The target was a thioredoxin domain-containing protein from a Flavobacteriales bacterium.

Target sequence: MNDRKTHPKLNYINIFLVTLHMGLPIITKIENRKQFQQYLETNPGVFVVKFGAPWCAPCKVIEDKVHDYFDAMPDNVQCANINIDECLDVYGFLKTKKMIKGIPALLAYFQGNEHYIPDEFIDGTKDEDLKHFFTAVLEEAQG

Starting nanobody, numbered sequentially along the chain: DVQLQASGGGSVQAGGSLRLSCVASQNILGIGAMGWYRQVPGSQRERVALIRNDDSDLAGSVEGRFTISRDNAKNSIYLQMNNLKPEDSAVYYCRAQFRRSYWGQGTQVTVSS

Predicted starting complex, target first:
């Protein structure tokens, strides 16, 4: 929270605007494929899921950038930031289906897509790929 | 950049068939996905079919009536549309995801009662 920097002029308007700009809570755990399916079925516009792990050095390269993208998403984009060690069922299934090669990976499912084949996906750490991925998510969310 | 050329739209009576084709300007196999989306003016775009690797999926509204297929040698996907209904009338867009999203120009499908 920016106001914990002890700046006394952080007034109610700035704090109020920050708290009123409330995207959907970021999902941090998906127990199994049934719960994953439920997120697809209740998709408010776009469902975005990042797969990573705390031990994954390439995941750390993009961690802050993805967090910033997630924080900027509108109310109809549901984001998930998933540690694969706590999501073995879903990650294992998607890897077996070759929807994911490894981590970090980002998948997006457009509203109406209740299948495991994503509408958008990237892996790796390239900034241009991240930009194109989130641009496609925003275009779908706004259209 | 990938260019996508969609064709095969037209007018048909209910119960008829059409076959849409989409040719990519380069090979997009591997991690790429291709598919068909449709849009009626004033409505949100609807996913019709996706194909990636050996897997495919069709929207529930068209399952059993439409088939998606891929010809790797021709860098093409096809949408075979059977038993067409007036509700299937839309502009159909092919799409490829290959590190970024590419869209073809739409092809109009009109199904009359």
């Amino acid at each position: 929270m920016n106001d914990r920097k002890t700046h006394p002029k952080l007034n109610y308007i700035n704090i109020f605007l920050v708290t009123l700009h409330m995207g959907l809570p970021i999902i941090t755990k998906i127990e199994n494929r049934k719960q994953f399916q439920q997120y697809l079925e209740t998709n408010p516009g776009v469902f975005v899921v990042k797969f990573g792990a705390p031990w994954c050095a390439p995941c750390k390269v993009i961690e802050d950038k993805v967090h910033d993208y997630f924080d900027a998403m509108p109310d109809n984009v549901q984001c998930a930031n998933i540690n694969i060690d706590e999501c073995l069922d879903v990650y294992g299934f998607l890897k077996t289906k070759k929807m994911i090669k490894g981590i970090p990976a980002l998948l997006a499912y457009f509203q109406g897509n209740e299948h495991y084949i994503p509408d958008e996906f990237i892996d790796g750490t390239k900034d241009e790929d991240l930009k194109h991925f989130f641009t496609a998510v925003l275009e779908e969310a706004q259209g | 950049d990938v260019q996508l050329q969609a064709s095969g739209g037209g007018s048909v009576q209910a119960g008829g068939s059409l076959r849409l084709s989409c040719v990519a300007s380069q090979n997009i196999l591997g991690i790429g996905a291709m598919g068909w989306y449709r849009q009626v003016p004033g409505s949100q775009r609807e996913r019709v079919a996706l194909i990636r690797n050996d897997d495919s999926d069709l929207a529930g509204s068209v399952e059993g009536r439409f088939t998606i297929s891929r010809d790797n040698a021709k860098n093409s996907i096809y949408l075979q549309m059977n038993n067409l209904k007036p509700e299937d009338s839309a502009v159909y867009y092919c799409r490829a995801q290959f590190r970024r999203s590419y869209w073809g120009q739409g092809t109009q499908v009109t199904v009359s009662s």

All structures and binding effects described here were computed, not measured.

## Design 1: D55->W and D57->Q

The CDR2 substitutions D55->W and D57->Q made predicted binding much weaker. In the starting nanobody, the first template, D55 hydrogen-bonded to target Y116 and lay against Y116 and I117, while D57 rested on target H115. The variant could not be placed reliably on the target. A bulky indole may have been hard to accommodate, but the paired changes could not be separated.

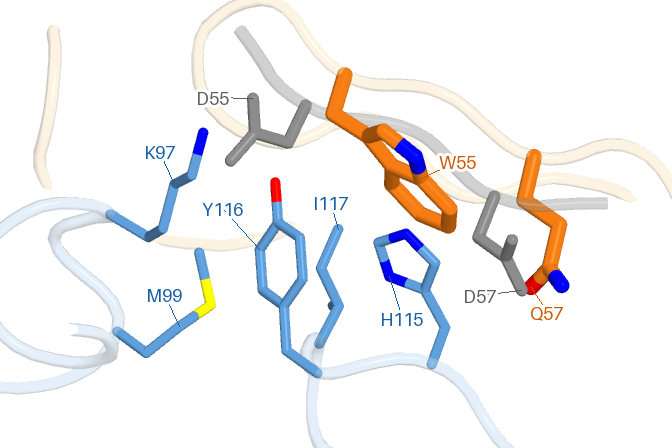
D55->W and D57->Q near target H115, Y116 and I117, with old side chains gray, new ones orange and target residues blue. Throughout, dashed lines are the polar contacts of just the one model drawn; the text goes by what most predictions agree on, which may be fewer bonds.

## Design 2: N53->L and D57->H

With N53->L and D57->H, the modelled interface deteriorated sharply. Binder N53 had hydrogen-bonded to the backbone of target K98; leucine, lacking a polar group, merely leaned on that residue. H57 kept the contact with target H115. Elsewhere, binder R47 gained a salt bridge to target D119, and binder R95 left target F110. The lost backbone bond was a plausible but unproven cause.

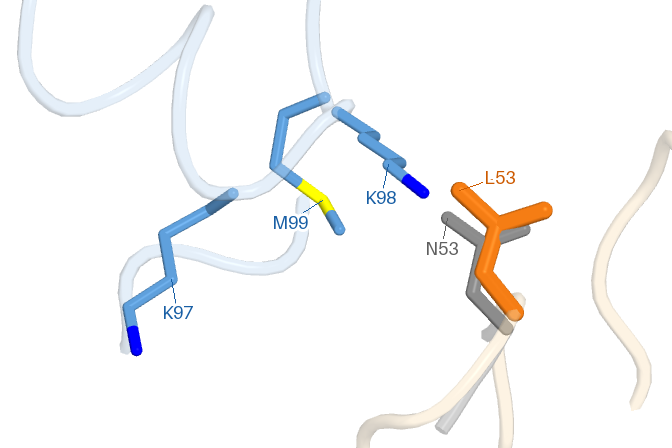
N53->L beside target K97, K98 and M99.

## Design 3: A33->N and S101->H

Together, A33->N in CDR1 and S101->H in CDR3 were predicted to strengthen binding. Binder A33 had only grazed target F121, whereas asparagine packed against it and hydrogen-bonded to the backbone of P118. Binder S101 had bonded to target E120; the longer histidine instead reached a helix, resting on A136 and hydrogen-bonding to E139. Either could have supplied the gain, and both were carried forward in the new template.

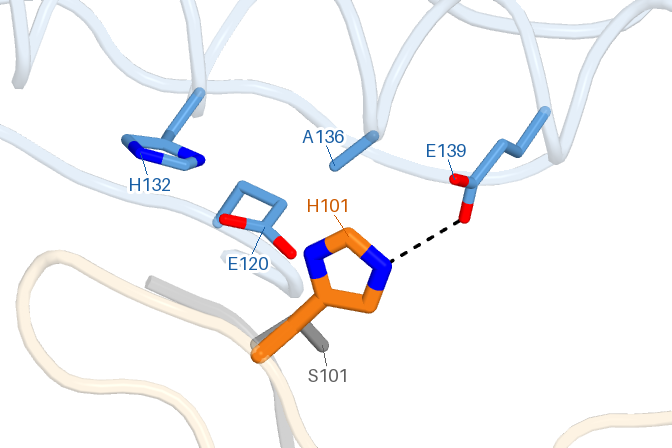
S101->H among target E120, H132, A136 and E139.

## Design 4: N33->S and D57->R

Combining N33->S with D57->R was expected to reduce affinity greatly. No dependable model of the complex emerged. Serine may have been too short to reproduce the bond from binder N33 to the target P118 backbone, while arginine put a long, positive side chain where an acidic one had met target H115. The template was kept.

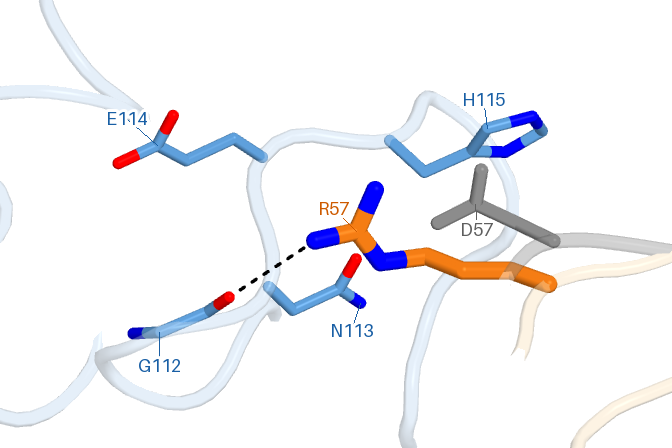
D57->R near target N113, E114 and H115.

## Design 5: N33->T and R100->G

Predicted binding was weaker after N33->T and R100->G. Threonine only brushed target I117 and P118, losing the backbone bond and F121 packing of binder N33. Glycine gave up the salt bridge from binder R100 to target E128, along with its hydrogen bond and packing at H132. Binder R52, R95 and Q97 also lost contacts, suggesting a wider loosening that could not be assigned to either substitution alone.

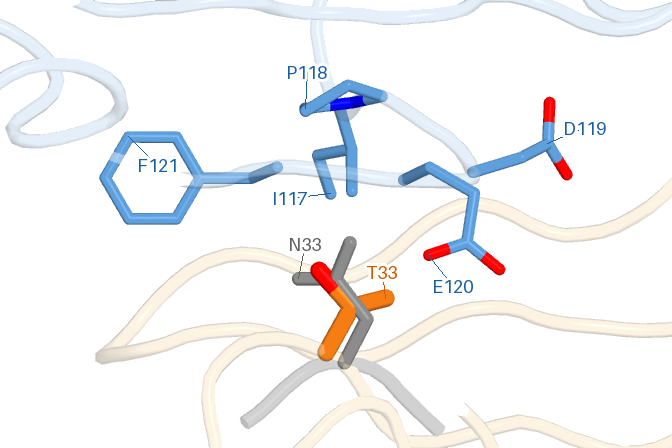
N33->T beside the target stretch from I117 to F121.

## Design 6: N33->V and R52->A

The pair N33->V and R52->A caused a large drop in predicted affinity. In the template, binder R52 lay across target M99 and F121 and hydrogen-bonded to the backbone of K98 and M99. Alanine had too little reach for this role, and valine could not supply the side-chain hydrogen bond of binder N33. The variant's position on the target was uncertain, so these explanations remained inferences.

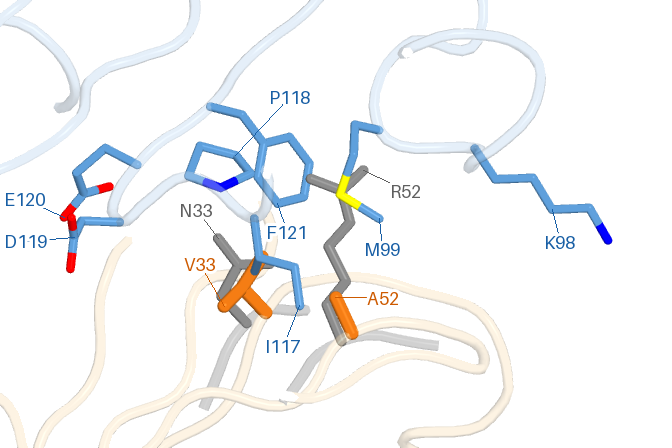
R52->A and N33->V near target K98, M99, P118 and F121.

## Design 7: N33->R and Q97->N

Introducing N33->R and Q97->N was predicted to weaken binding severely. Binder Q97 had lain along a target strand, packing on E120 and F121 and hydrogen-bonding to E120 and the F121 backbone. Asparagine offered the same amide with less reach, while arginine at binder position 33 may have crowded the same strand. Without a reliable bound arrangement, neither idea could be checked.

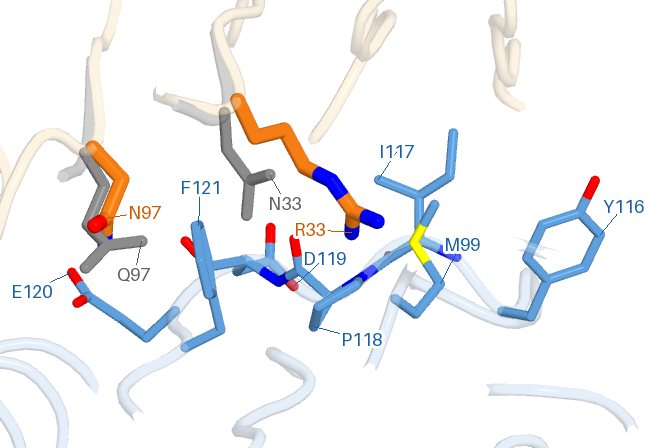
N33->R and Q97->N, laid onto the template's pose, near target P118, E120 and F121.

## Design 8: D55->A and R95->V

The modelled interface deteriorated greatly with D55->A and R95->V. Alanine still touched target Y116 and I117 but could not hydrogen-bond to Y116. Binder R95 had packed on target F110, bonded to the D119 backbone and formed a salt bridge with E120; valine made no lasting contact. Binder H101 also exchanged target A136 and E139 for E120. New contacts, including a salt bridge from binder R47 to target D119, apparently did not compensate.

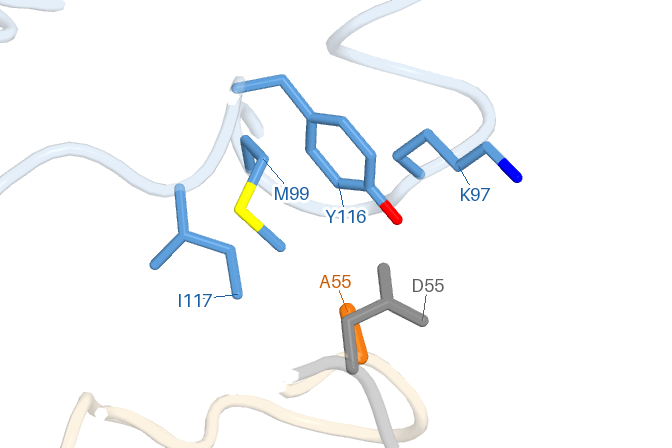
D55->A near target Y116 and I117.

## Design 9: I31->K

The single CDR1 substitution I31->K was expected to enhance affinity. Lysine, like the isoleucine before it, made only glancing contact with target F121, and binder N33 lost its packing on that ring. The contacts therefore did not explain the gain. A charged side chain may simply have suited this peripheral position better than a hydrophobic one. This design became the template.

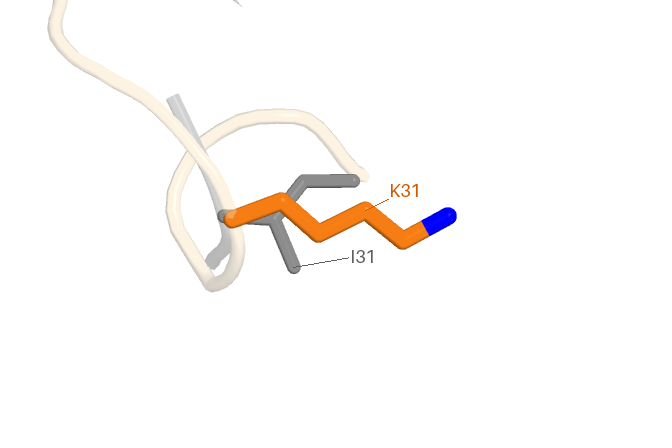
I31->K, with no target residue close enough to be drawn.

## Design 10: R95->F

On its own, R95->F made predicted binding far weaker. Phenylalanine might have seemed a good partner for target F110, yet it held no stable contact and could not replace arginine's bonds to the D119 backbone and E120. Binder H101 again lost target A136 and E139. As with valine, the result suggested that this acidic strand needed a long, positively charged hydrogen-bond donor.

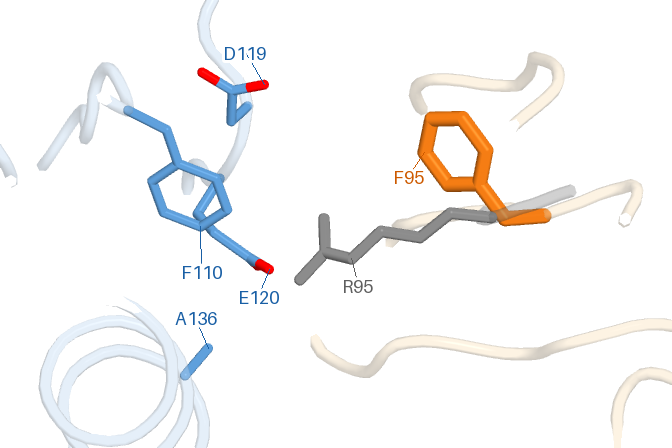
R95->F near target F110, D119 and E120.

## Design 11: L50->N and R52->G

A steep fall in expected affinity followed L50->N and R52->G. Binder L50 had packed against target I117 and D119, and asparagine offered a polar group in place of that hydrophobic surface. Glycine removed the binder side chain that had spanned target K98, M99 and F121. The complex could not be modelled with confidence, and the share of each substitution was unknown.

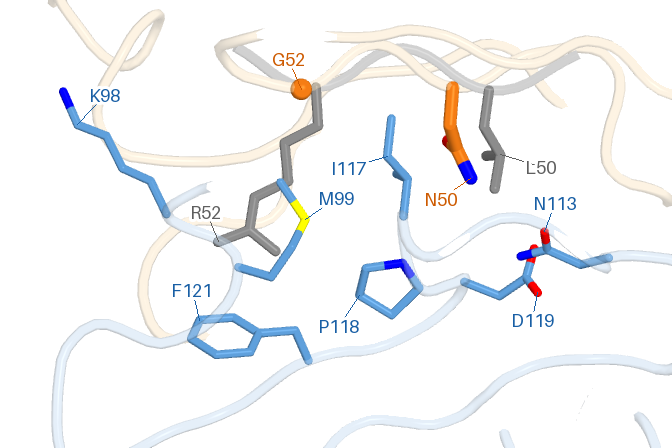
R52->G and L50->N near target K98, M99, I117, D119 and F121.

## Design 12: R52->G and D57->N

Pairing R52->G with D57->N also left predicted binding much weaker. Binder N57 stayed on target H115 and added a hydrogen bond to N113, but G52 scarcely reached target M99 and I117. Binder N33 and N53 lost their bonds to the target backbone at P118 and K98, respectively, despite new contacts elsewhere. The long side chain at position 52 may thus have helped to position its neighbours.

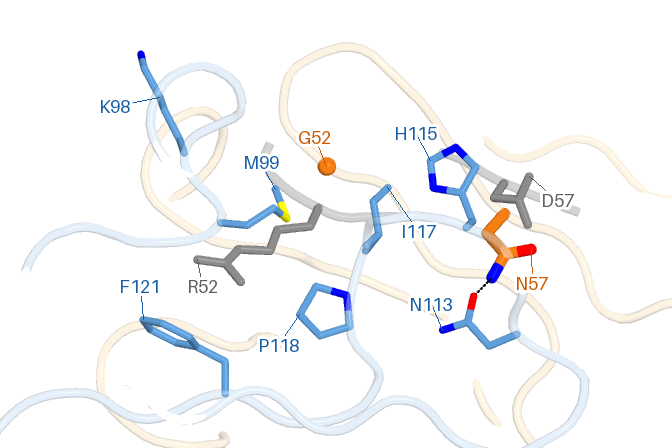
R52->G and D57->N near target K98, M99, N113 and H115.

## Design 13: R52->K and R100->K

The conservative substitutions R52->K and R100->K left predicted binding essentially unchanged. Binder K52 still packed on target M99 and F121, although the bonds to the K98 and M99 backbone disappeared. Binder K100 stayed against target H132 without hydrogen-bonding to it or forming salt bridges to E128 and D129. Set beside the alanine and glycine variants, this suggested that reach and packing, perhaps with positive charge, mattered more at position 52 than its hydrogen bonds. The template retained both arginines.

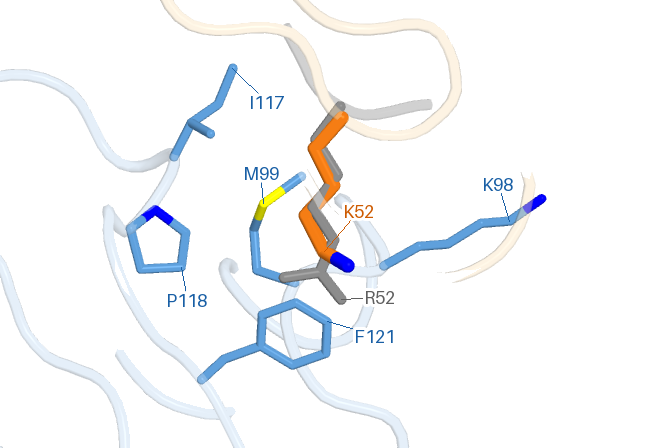
R52->K near target K98, M99 and F121.

## Design 14: N33->Y and R100->G

With N33->Y and R100->G, expected affinity was greatly reduced. No trustworthy bound structure was obtained. Tyrosine put a large ring where the compact amide of binder N33 had met the target P118 backbone, and may not have fitted. Glycine again removed the side chain that had reached target E128, D129 and H132.

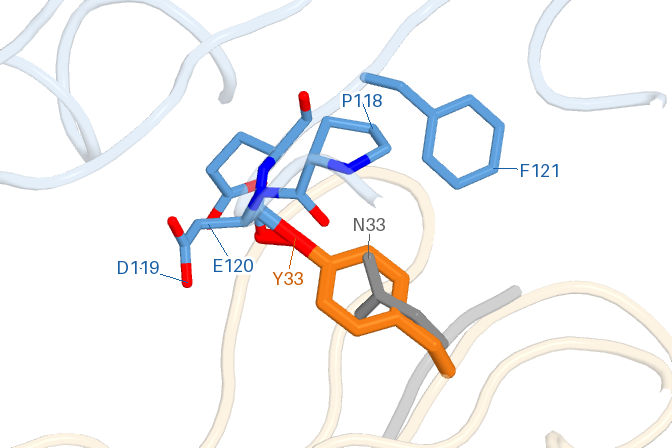
N33->Y beside target P118, D119, E120 and F121.

## Design 15: G32->T

The CDR1 substitution G32->T was predicted to weaken binding substantially. Binder G32 had only skimmed target F121, and threonine made no persistent contact; binder R95 gained packing on target E120. These small differences did not account for the loss. Glycine can adopt backbone angles that are unfavourable for a branched residue, so the loop's shape may have depended on it.

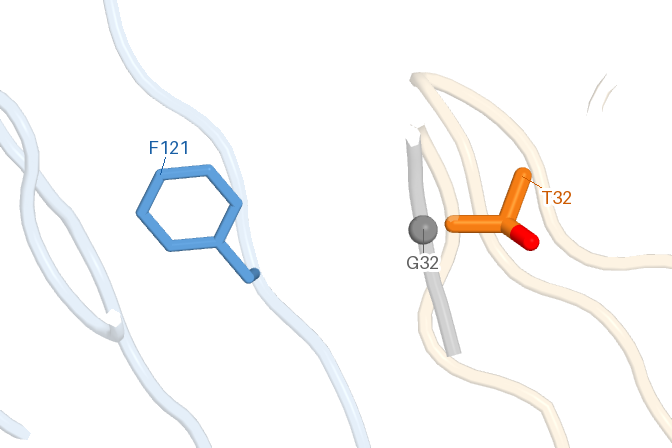
G32->T near target F121.

## Design 16: R100->G

Made alone, R100->G had little effect on predicted affinity, and the template was kept. Glycine lost the salt bridges to target E128 and D129 and hardly touched H132, while binder R99 also lost its bridge to D129. These links were apparently dispensable, perhaps because water competed for them or because new contacts, binder N33 to the target D119 backbone and Y37 to F110, offset them. This implicated N33->Y in design 14 and, less directly, N33->T in design 5.

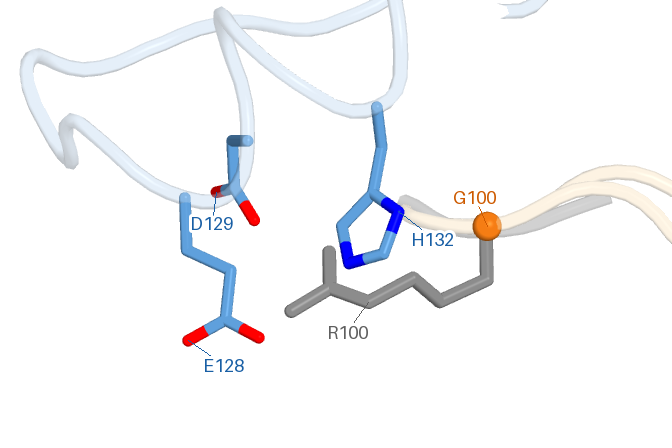
R100->G near target E128, D129 and H132.

## Design 17: G32->L

Under G32->L, the modelled interface deteriorated markedly. Although hydrophobic, leucine did not settle against target F121. Binder N33 regained packing on that ring and binder R45 formed a salt bridge with target E140, so the contacts offered no explanation. The similar results with threonine and leucine suggested that the loop needed the small size or flexibility of glycine.

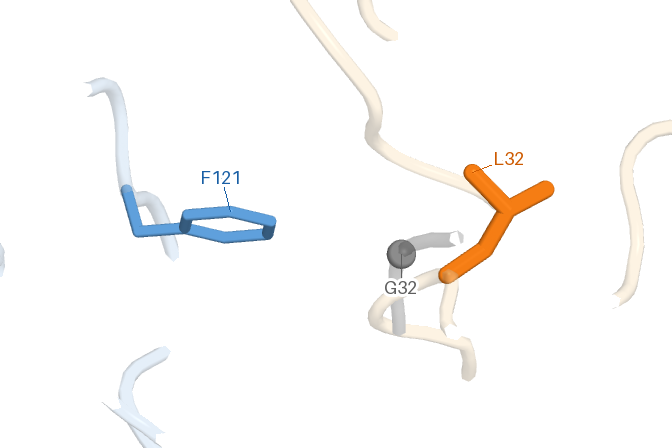
G32->L near target F121.

## Design 18: R95->I and H101->K

Predicted binding was far weaker with R95->I and H101->K. Isoleucine kept none of arginine's contacts with target F110, D119 and E120. Binder K101 formed a salt bridge to E120 in place of histidine's contacts with target A136 and E139, and binder Y37 lost its hydrogen bond to D119. The result matched the other hydrophobic replacements of R95, although lysine's own effect was not isolated.

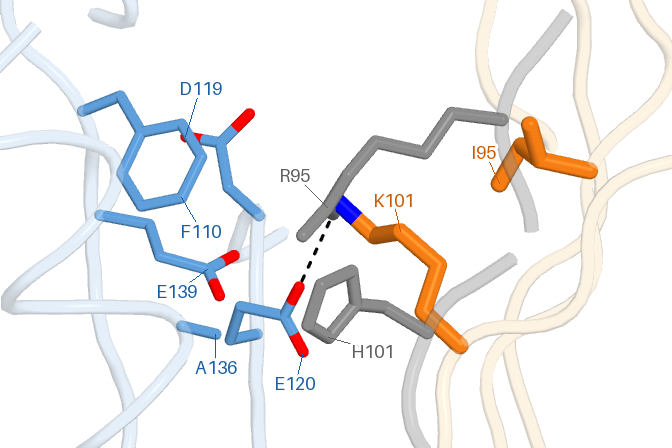
H101->K and R95->I near target F110, D119, E120, A136 and E139.

## The final design

The best overall was design 9, carrying I31->K, A33->N and S101->H. Its interface was modelled with confidence, and its predicted binding was much stronger than that of the starting nanobody.

Final sequence: DVQLQASGGGSVQAGGSLRLSCVASQNILGKGNMGWYRQVPGSQRERVALIRNDDSDLAGSVEGRFTISRDNAKNSIYLQMNNLKPEDSAVYYCRAQFRRHYWGQGTQVTVSS

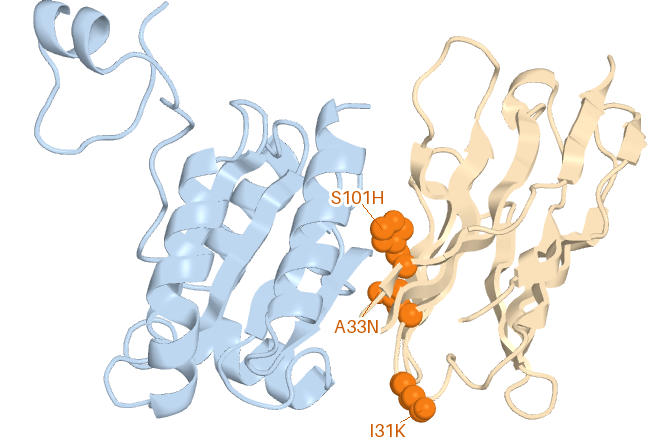
The whole final complex, with the target pale blue, the binder pale orange and side chains differing from the start as orange spheres.

The predictions favoured a binder centred on target P118 to F121, with polar side chains meeting the backbone and acidic groups. Binder R95 had the clearest support, linking target F110, D119 and E120. Position 52 favoured a long, basic side chain across target M99 and F121, either arginine or lysine. Position 33 favoured asparagine at the target P118 backbone, and position 32 glycine. Lysine was preferred to isoleucine at position 31, whereas position 100 tolerated even the loss of its side chain.

Evidence from paired substitutions more tentatively favoured binder H101 at target A136 and E139, Q97 at E120 and F121, L50 at I117, N53 at the K98 backbone, and D55 and D57 at Y116 and H115. The changes to avoid, according to the predictions, were hydrophobic residues at binder position 95, very small ones at 52, bulky ones at 33 and added side chains at 32.